The target is a ubiquitin-like domain-containing protein from Lolium multiflorum, possibly just one domain of it: MSDRQRVKEEADDGLITIKVQDTDRFRVSYTMRKTDRLQALIDFYYARKPSVTRGSGRFLVDGARMQGWKTPADFNMEDGDEVDVFTDLVGGGGSTTACSMPEQPE

The starting design is an 88-residue minibinder: MREALEYLLRKIRAEDEYTQRAMKLYLDEEGNLVVELYDQKLPKLKIGGVVNTKRSNNPEEIEKVVNFMIESIKRDLRKYRRRLRRAQ

This is the structural model for those sequences.
Amino acid sequence: MSDRQRVKEEADDGLITIKVQDTDRFRVSYTMRKTDRLQALIDFYYARKPSVTRGSGRFLVDGARMQGWKTPADFNMEDGDEVDVFTDLVGGGGSTTACSMPEQPE
Amino acid sequence: MREALEYLLRKIRAEDEYTQRAMKLYLDEEGNLVVELYDQKLPKLKIGGVVNTKRSNNPEEIEKVVNFMIESIKRDLRKYRRRLRRAQ
């Protein structure tokens, strides 16, 4: 009956392009499946900007802290969504509260 | 240290009229710059961030981070409003 199932249109396979932007206005785009772990995006960012110490950035999506073991689906991300990286406050030392700080979920 | 932060706060507020009307900027008890965005159309949605100013006295770095955070908060609020309209 449904003879049109060969379609590999946008978003049907769960691919989204995420725009990553940091406090230096450095920008990269990364395409990944909504079910892939976000660690891949994090690793990609550090590979593209080696001047930033690995692990020193805070990655935020819609103001929520992003963890590498989660997926874009966990944050309801859509194609073209943005991730903010805050790196300039690393000199703050033991504090990780450098940027957007909504009420953190438990 | 605090004098430089107060100067930046005044300068940022003077340059962005939307920020003056919809956003609160203040220092918390630990000396961190708190940025909160208020939207009268939403039930006190708390969207904001904290800039750790204890480790940096460089006004240029602080201003850069604050401006970036303000832009990010405005984008997040716009996206939230758009989603709210779809739900109606």

The target site is a patch of strands and loops. Hydrophobic Leu60 and Phe86 lie among Arg25, Arg58 and many acidic residues, including Asp62, Glu78, Asp81, Glu82 and Asp84. All structures and changes in binding here are computed, not measured. The starting design, our first lead, has no reliably predicted placement, so its residues have no known contacts. Edited residues always belong to the binder.

What happens with leucine in place of Val50, in a loop, and glutamine in place of Lys64, in helix 3? Predicted affinity decreases. The binder's placement stays uncertain, so no contact explains the result.

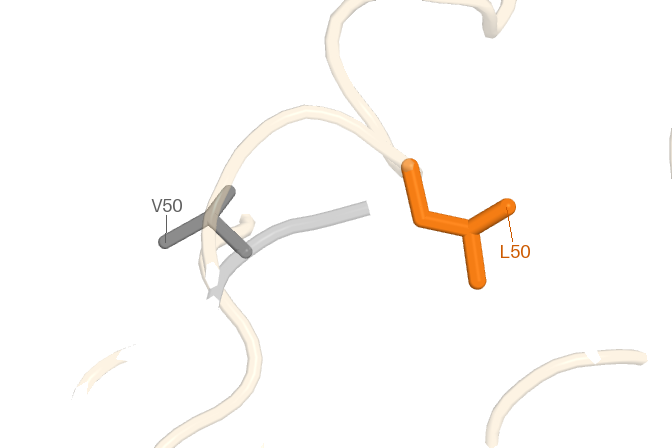
Leucine in place of Val50, with no target residue near enough to draw; close-ups show old side chains in gray, new ones in orange and target residues in blue. The close-ups each come from a single predicted structure, whose polar contacts are dashed; the description keeps to bonds found in a majority of the models.

How does helix 3 take arginine in place of Lys64, tryptophan in place of Phe68, asparagine in place of Asp76 and tyrosine in place of Arg83? The set lowers predicted affinity. With added aromatic bulk, there is still no dependable pose.

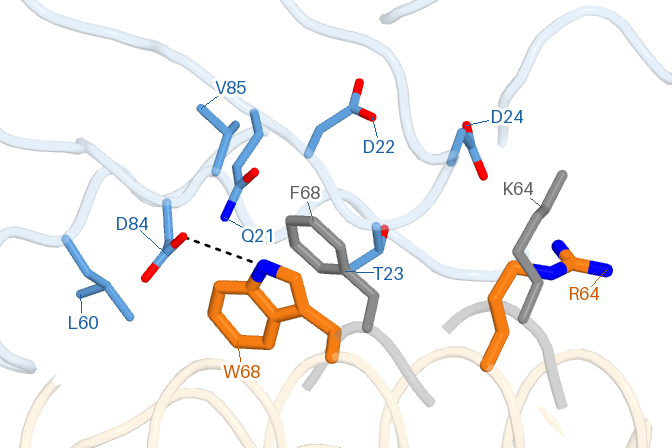
Tryptophan at 68 and arginine at 64, with target residues including Gln21, Thr23 and Asp84.

What about leucine in place of Phe68 and methionine in place of Glu71, in the same helix? Predicted affinity falls. Trading a ring and a charge for flexible hydrophobic chains leaves the docking unresolved.

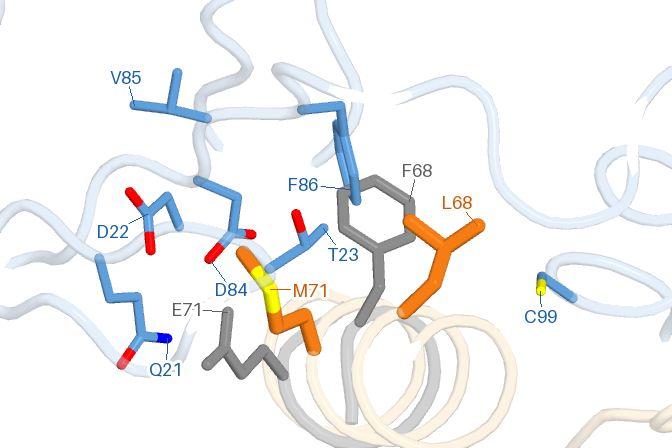
Leucine at 68 and methionine at 71, with target residues including Thr23, Asp84 and Phe86.

What follows from glutamine in place of Lys64, alanine in place of Val65, and glutamate in place of both Ser72 and Arg75? Predicted affinity decreases. A more negative helix 3 may suit an acidic target patch poorly, though there is no trustworthy pose to check.

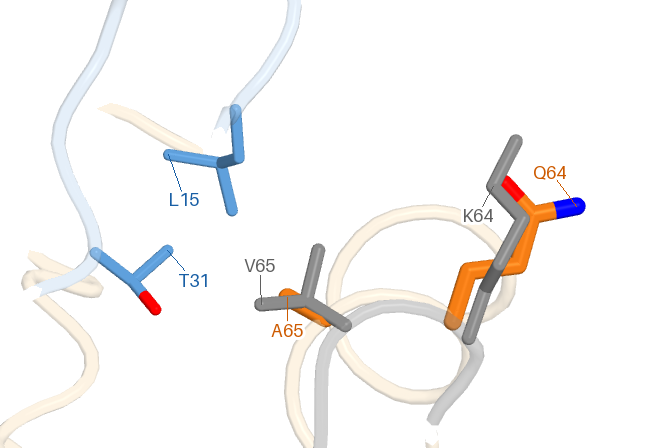
Alanine at 65 and glutamine at 64, with target Leu15 and Thr31.

How does the binder fare with threonine in place of loop residue Gly48 and, in helix 3, valine in place of Phe68, tyrosine in place of Met69 and aspartate in place of Glu71? Its predicted affinity drops. Threonine and valine are weaker helix or turn residues than many, but without a settled interface the cause is unknown.

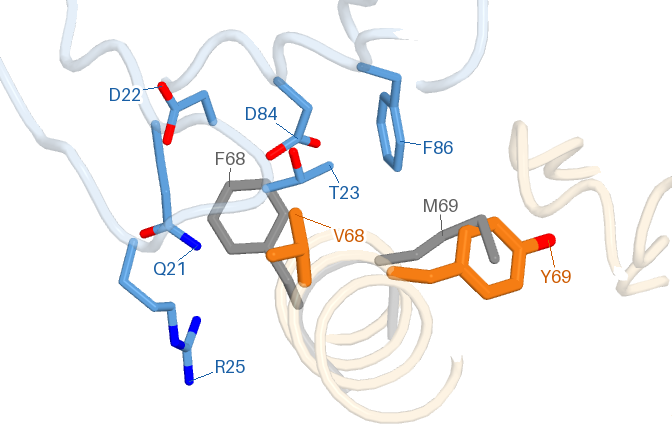
Valine at 68 and tyrosine at 69, with target residues including Arg25, Asp84 and Phe86.

What do alanine in place of Gly49, in the loop, and tyrosine in place of Arg75, in helix 3, produce? They give a decrease in predicted affinity. The pair restricts the loop and removes a positive charge, and no clear docking emerges.

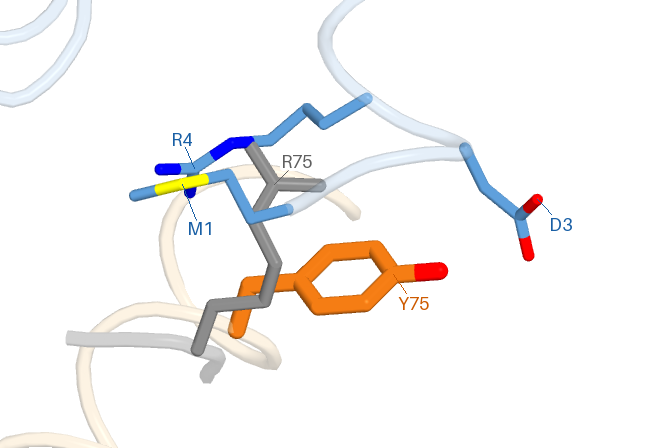
Tyrosine at 75, with target Met1, Asp3 and Arg4.

What is the effect of tyrosine in place of Phe68 and lysine in place of Glu71? Predicted affinity goes down. The added hydroxyl and reversed charge yield no reliable contacts to interpret.

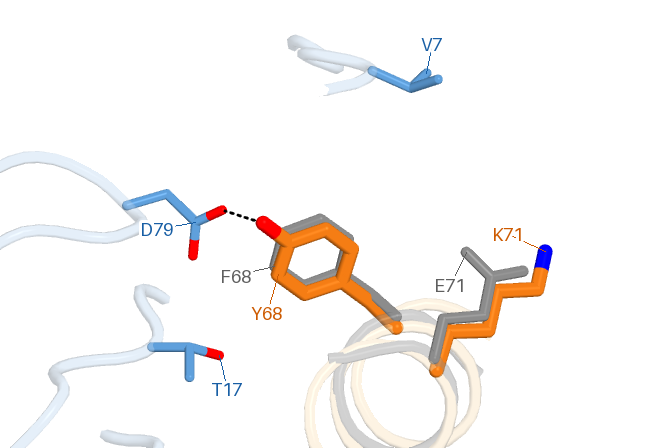
Tyrosine at 68 and lysine at 71, with target Val7, Thr17 and Asp79.

What if helix 3 has asparagine in place of Arg75 and tyrosine in place of Lys79? Predicted affinity decreases, and the pose remains unclear. Losing two potential partners for the target's acids could contribute.

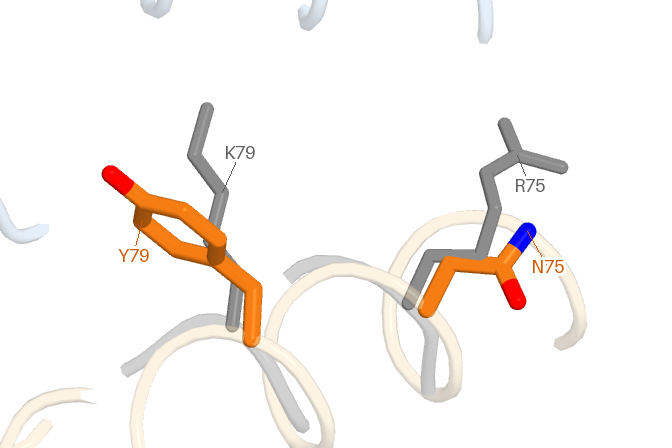
Tyrosine at 79 and asparagine at 75, with no target residue near enough to draw.

What comes of arginine in place of Lys46 in the loop, glutamate in place of Arg55 in strand 3, and isoleucine in place of Glu71 and phenylalanine in place of Arg83 in helix 3? The result is lower predicted affinity, with no firm interface to say why.

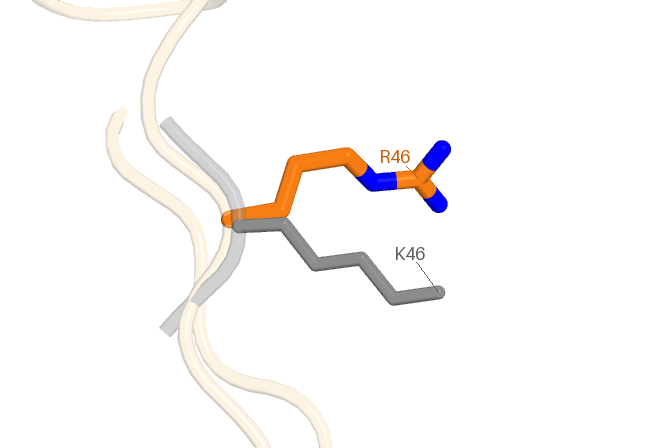
Arginine at 46, with no target residue near enough to draw.

How does helix 3 respond to isoleucine in place of Val65, methionine in place of Phe68, proline in place of Asp76 and arginine in place of Lys79? Predicted affinity declines and the binder remains unplaced. Proline lacks a backbone hydrogen-bond donor and may disrupt the helix.

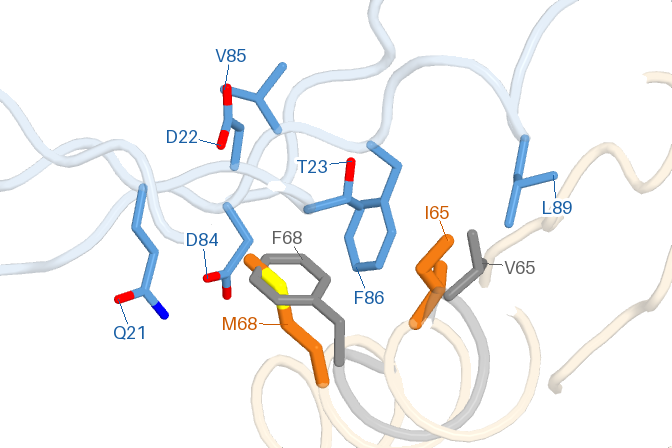
Methionine at 68 and isoleucine at 65, with target residues including Thr23, Phe86 and Leu89.

What happens with tyrosine in place of Leu45, in the loop, and valine in place of Arg55, in strand 3? Predicted affinity increases, and this variant becomes the current lead, with a pose that can be interpreted. Tyr45 rests against target Gly63, while Val55 has no consistent partner. A ring can lie close to a glycine backbone, and valine favors strands, so either edit might help.

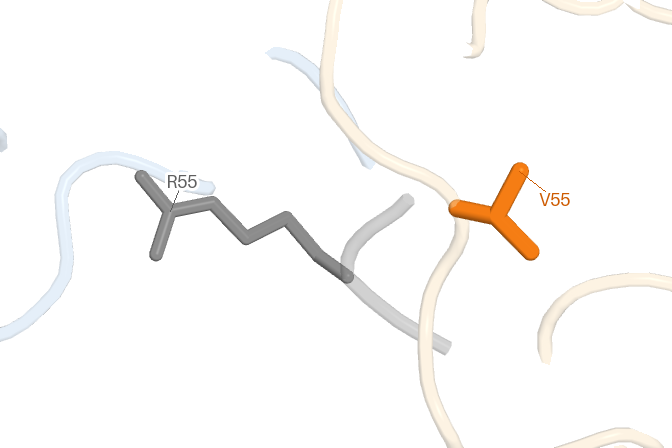
Valine at 55, with no target residue near enough to draw.

In the current lead's helix 3, Lys79 forms salt bridges with target Asp62 and Asp81. Arg83 pairs with target Glu78 and Asp81 and hydrogen-bonds to the backbone of target Asn76. What do proline in place of Lys79 and asparagine in place of Arg83 do? Predicted affinity decreases sharply, and the defined pose is lost. Neither replacement can form a salt bridge, and proline may also bend the helix.

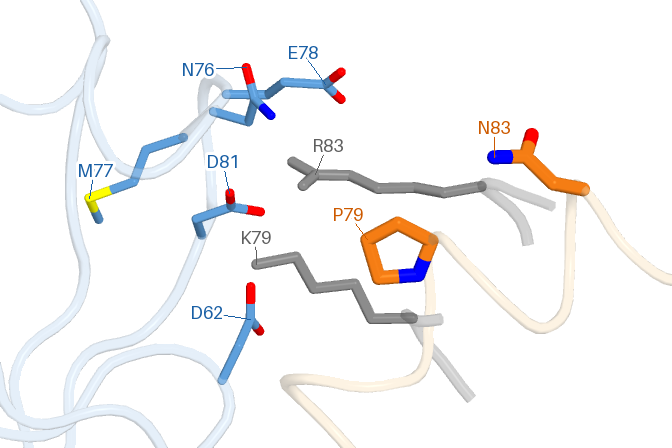
Asparagine at 83 and proline at 79, with target residues including Asp62, Glu78 and Asp81.

Binder Val50 and Ser56, in the loop and strand 3, only graze target Val90 and Leu89, respectively. Binder Phe68 nestles against target Gln21, Asp22, Thr23, Arg25, Asp84 and Phe86. What about tryptophan in place of Val50, leucine in place of both Ser56 and Phe68, and aspartate in place of the salt-bridging Lys79? There is a large fall in predicted affinity, and no dependable placement survives. Leucine probably fills less of the ring's space, and aspartate would face acids that repel it.

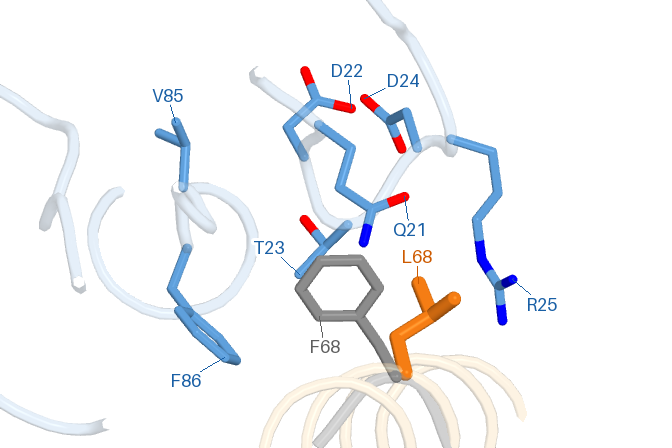
Leucine at 68, with target residues including Gln21, Thr23, Arg25 and Phe86.

Binder Lys41, in a loop, and Asn67, in helix 3, have no stable contacts, and Asn52 in strand 3 brushes target Arg58. Binder Asp76 hydrogen-bonds to the backbone of target Gly63 but lies near the like charges of target Asp62 and Asp84. What follows from proline in place of Lys41, tyrosine in place of Asn52, aspartate in place of Asn67 and asparagine in place of Asp76? Predicted affinity increases greatly, and all four edits pass into the current lead.

Tyr52 lies against target Arg58 and Phe86 and hydrogen-bonds to the backbone of target Thr87. Binder Asn76 loses the Gly63 bond but still touches target Asp62, now without repulsion. Asp67 skims target Arg25, and Pro41 has no steady partner. As the pose shifts, binder Leu37, Gln40 and Lys54 reach target Phe86, Gly63 and Asp88, respectively, while binder Val65 leaves target Leu89. Aromatic packing and charge relief are plausible causes, but no edit is isolated, and asparagine at 76 also appeared in an earlier losing set.

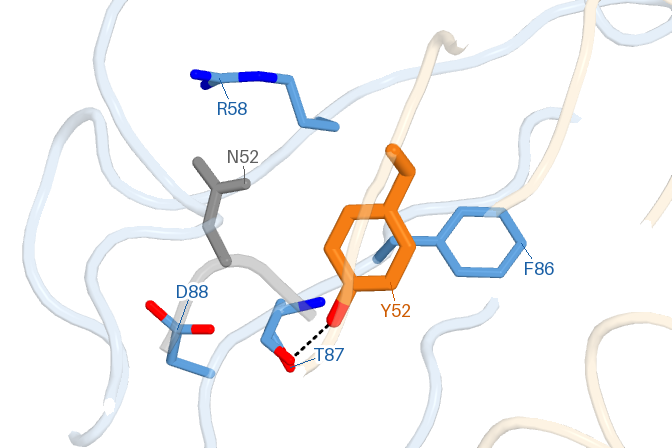
Tyrosine at 52, with target Arg58, Phe86, Thr87 and Asp88.

Binder Arg75 pairs with target Glu82 and Asp84, and Arg83 with target Glu78, while Gln40 and Tyr52 hold the contacts just described. What is the effect of phenylalanine in place of Gln40, glutamine in place of Tyr52, methionine in place of Arg75 and isoleucine in place of Arg83? Predicted affinity drops steeply and the docking becomes uncertain. Removing a packing ring and two charged anchors together is the likely reason.

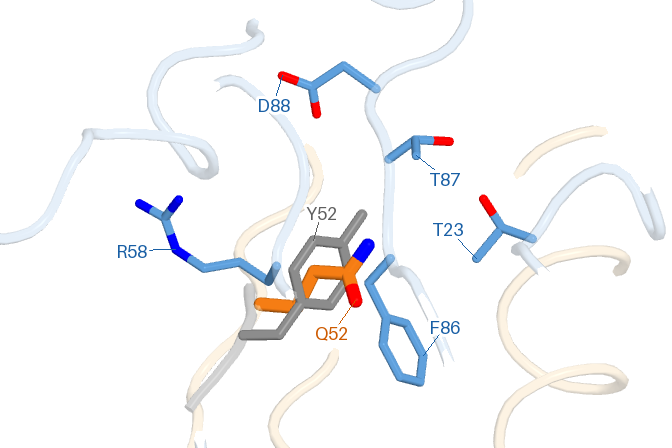
Glutamine at 52, with target residues including Arg58, Phe86 and Thr87.

Tyr52 and Phe68 both lean on target Phe86, Asp67 lightly meets target Arg25, and Arg75 bridges two target acids. How does the binder fare with histidine in place of Tyr52, phenylalanine in place of Asp67, tyrosine in place of Phe68 and lysine in place of Arg75? Its predicted affinity decreases greatly, with no reliable pose left. Three of these edits look conservative, but histidine is smaller, tyrosine adds a hydroxyl to accommodate, and lysine offers fewer hydrogen bonds. Any of the four could be responsible.

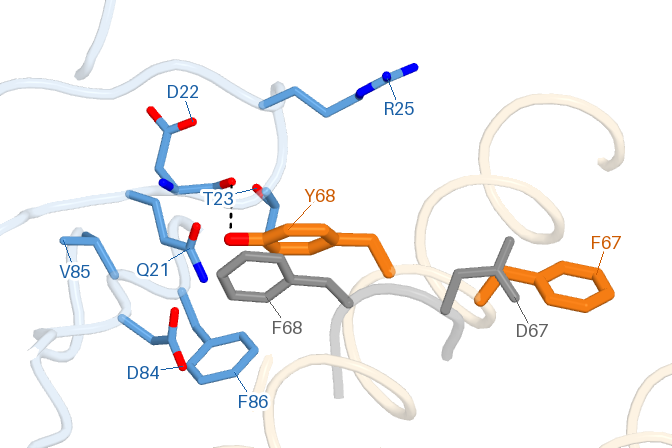
Tyrosine at 68 and phenylalanine at 67, with target residues including Thr23, Arg25 and Phe86.

Near Asp67 in helix 3, Glu71 forms a salt bridge with target Arg25, Ser72 hydrogen-bonds to target Asp84, and Asn76 touches target Asp62. What comes of asparagine in place of Asp67, aspartate in place of Glu71, glutamate in place of Ser72 and serine in place of Asn76? The decrease in predicted affinity is large. Asn67 has no lasting contact, the shorter Asp71 hardly reaches target Arg25, and Ser76 still meets target Asp62. Glu72 hydrogen-bonds to the backbone of target Gly63 but presses its charge against target Asp84. The pose moves, costing the Gln40 contact, the Lys54 salt bridge and Arg75's packing on target Glu82. Repulsion and the lost salt bridges probably outweigh the new bond.

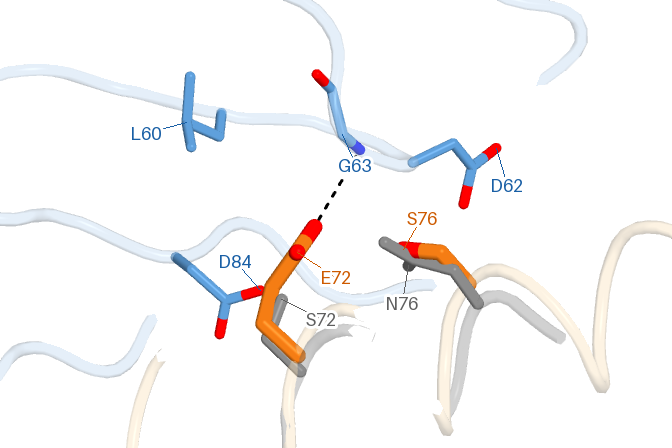
Glutamate at 72 and serine at 76, with target Leu60, Asp62, Gly63 and Asp84.

The best design overall carries Pro41, Tyr45, Tyr52, Val55, Asp67 and Asn76, and has a confidently modelled interface and far higher predicted affinity than the start: MREALEYLLRKIRAEDEYTQRAMKLYLDEEGNLVVELYDQPLPKYKIGGVVYTKVSNNPEEIEKVVDFMIESIKRNLRKYRRRLRRAQ

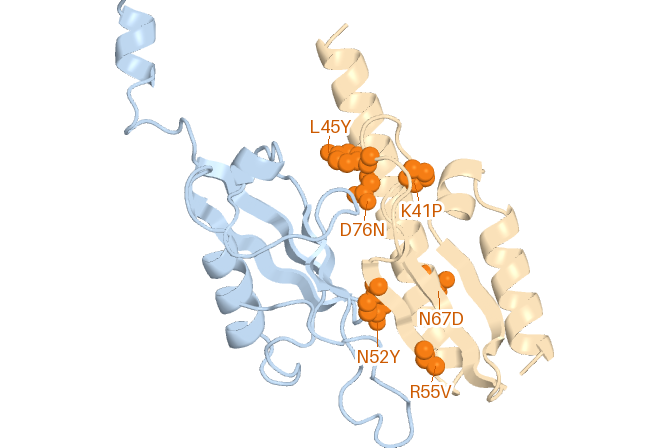
The final complex, with the target pale blue, the binder pale orange and side chains that differ from the start as orange spheres.

For this target, the predictions favor a hydrophobic cluster around target Phe86, built from binder Leu37, Tyr52, Phe68 and Met69, with binder Val51 nearby on target Leu60. Binder Val55 ends up against target Thr96, whereas Tyr45 no longer shows its earlier contact. Along helix 3, they favor long positive side chains at 75, 79, 83 and 86 facing the target's acids, glutamate at 71 to reach target Arg25, and small neutral polar residues at 72 and 76. Binder Lys54 adds a salt bridge to target Asp88.

The predictions disfavor acids at binder positions 72, 76 and 79, proline within helix 3, and replacing Tyr52, Phe68 or the salt-bridging helix residues. Since every trial combines edits, these preferences are inferred from groups of changes.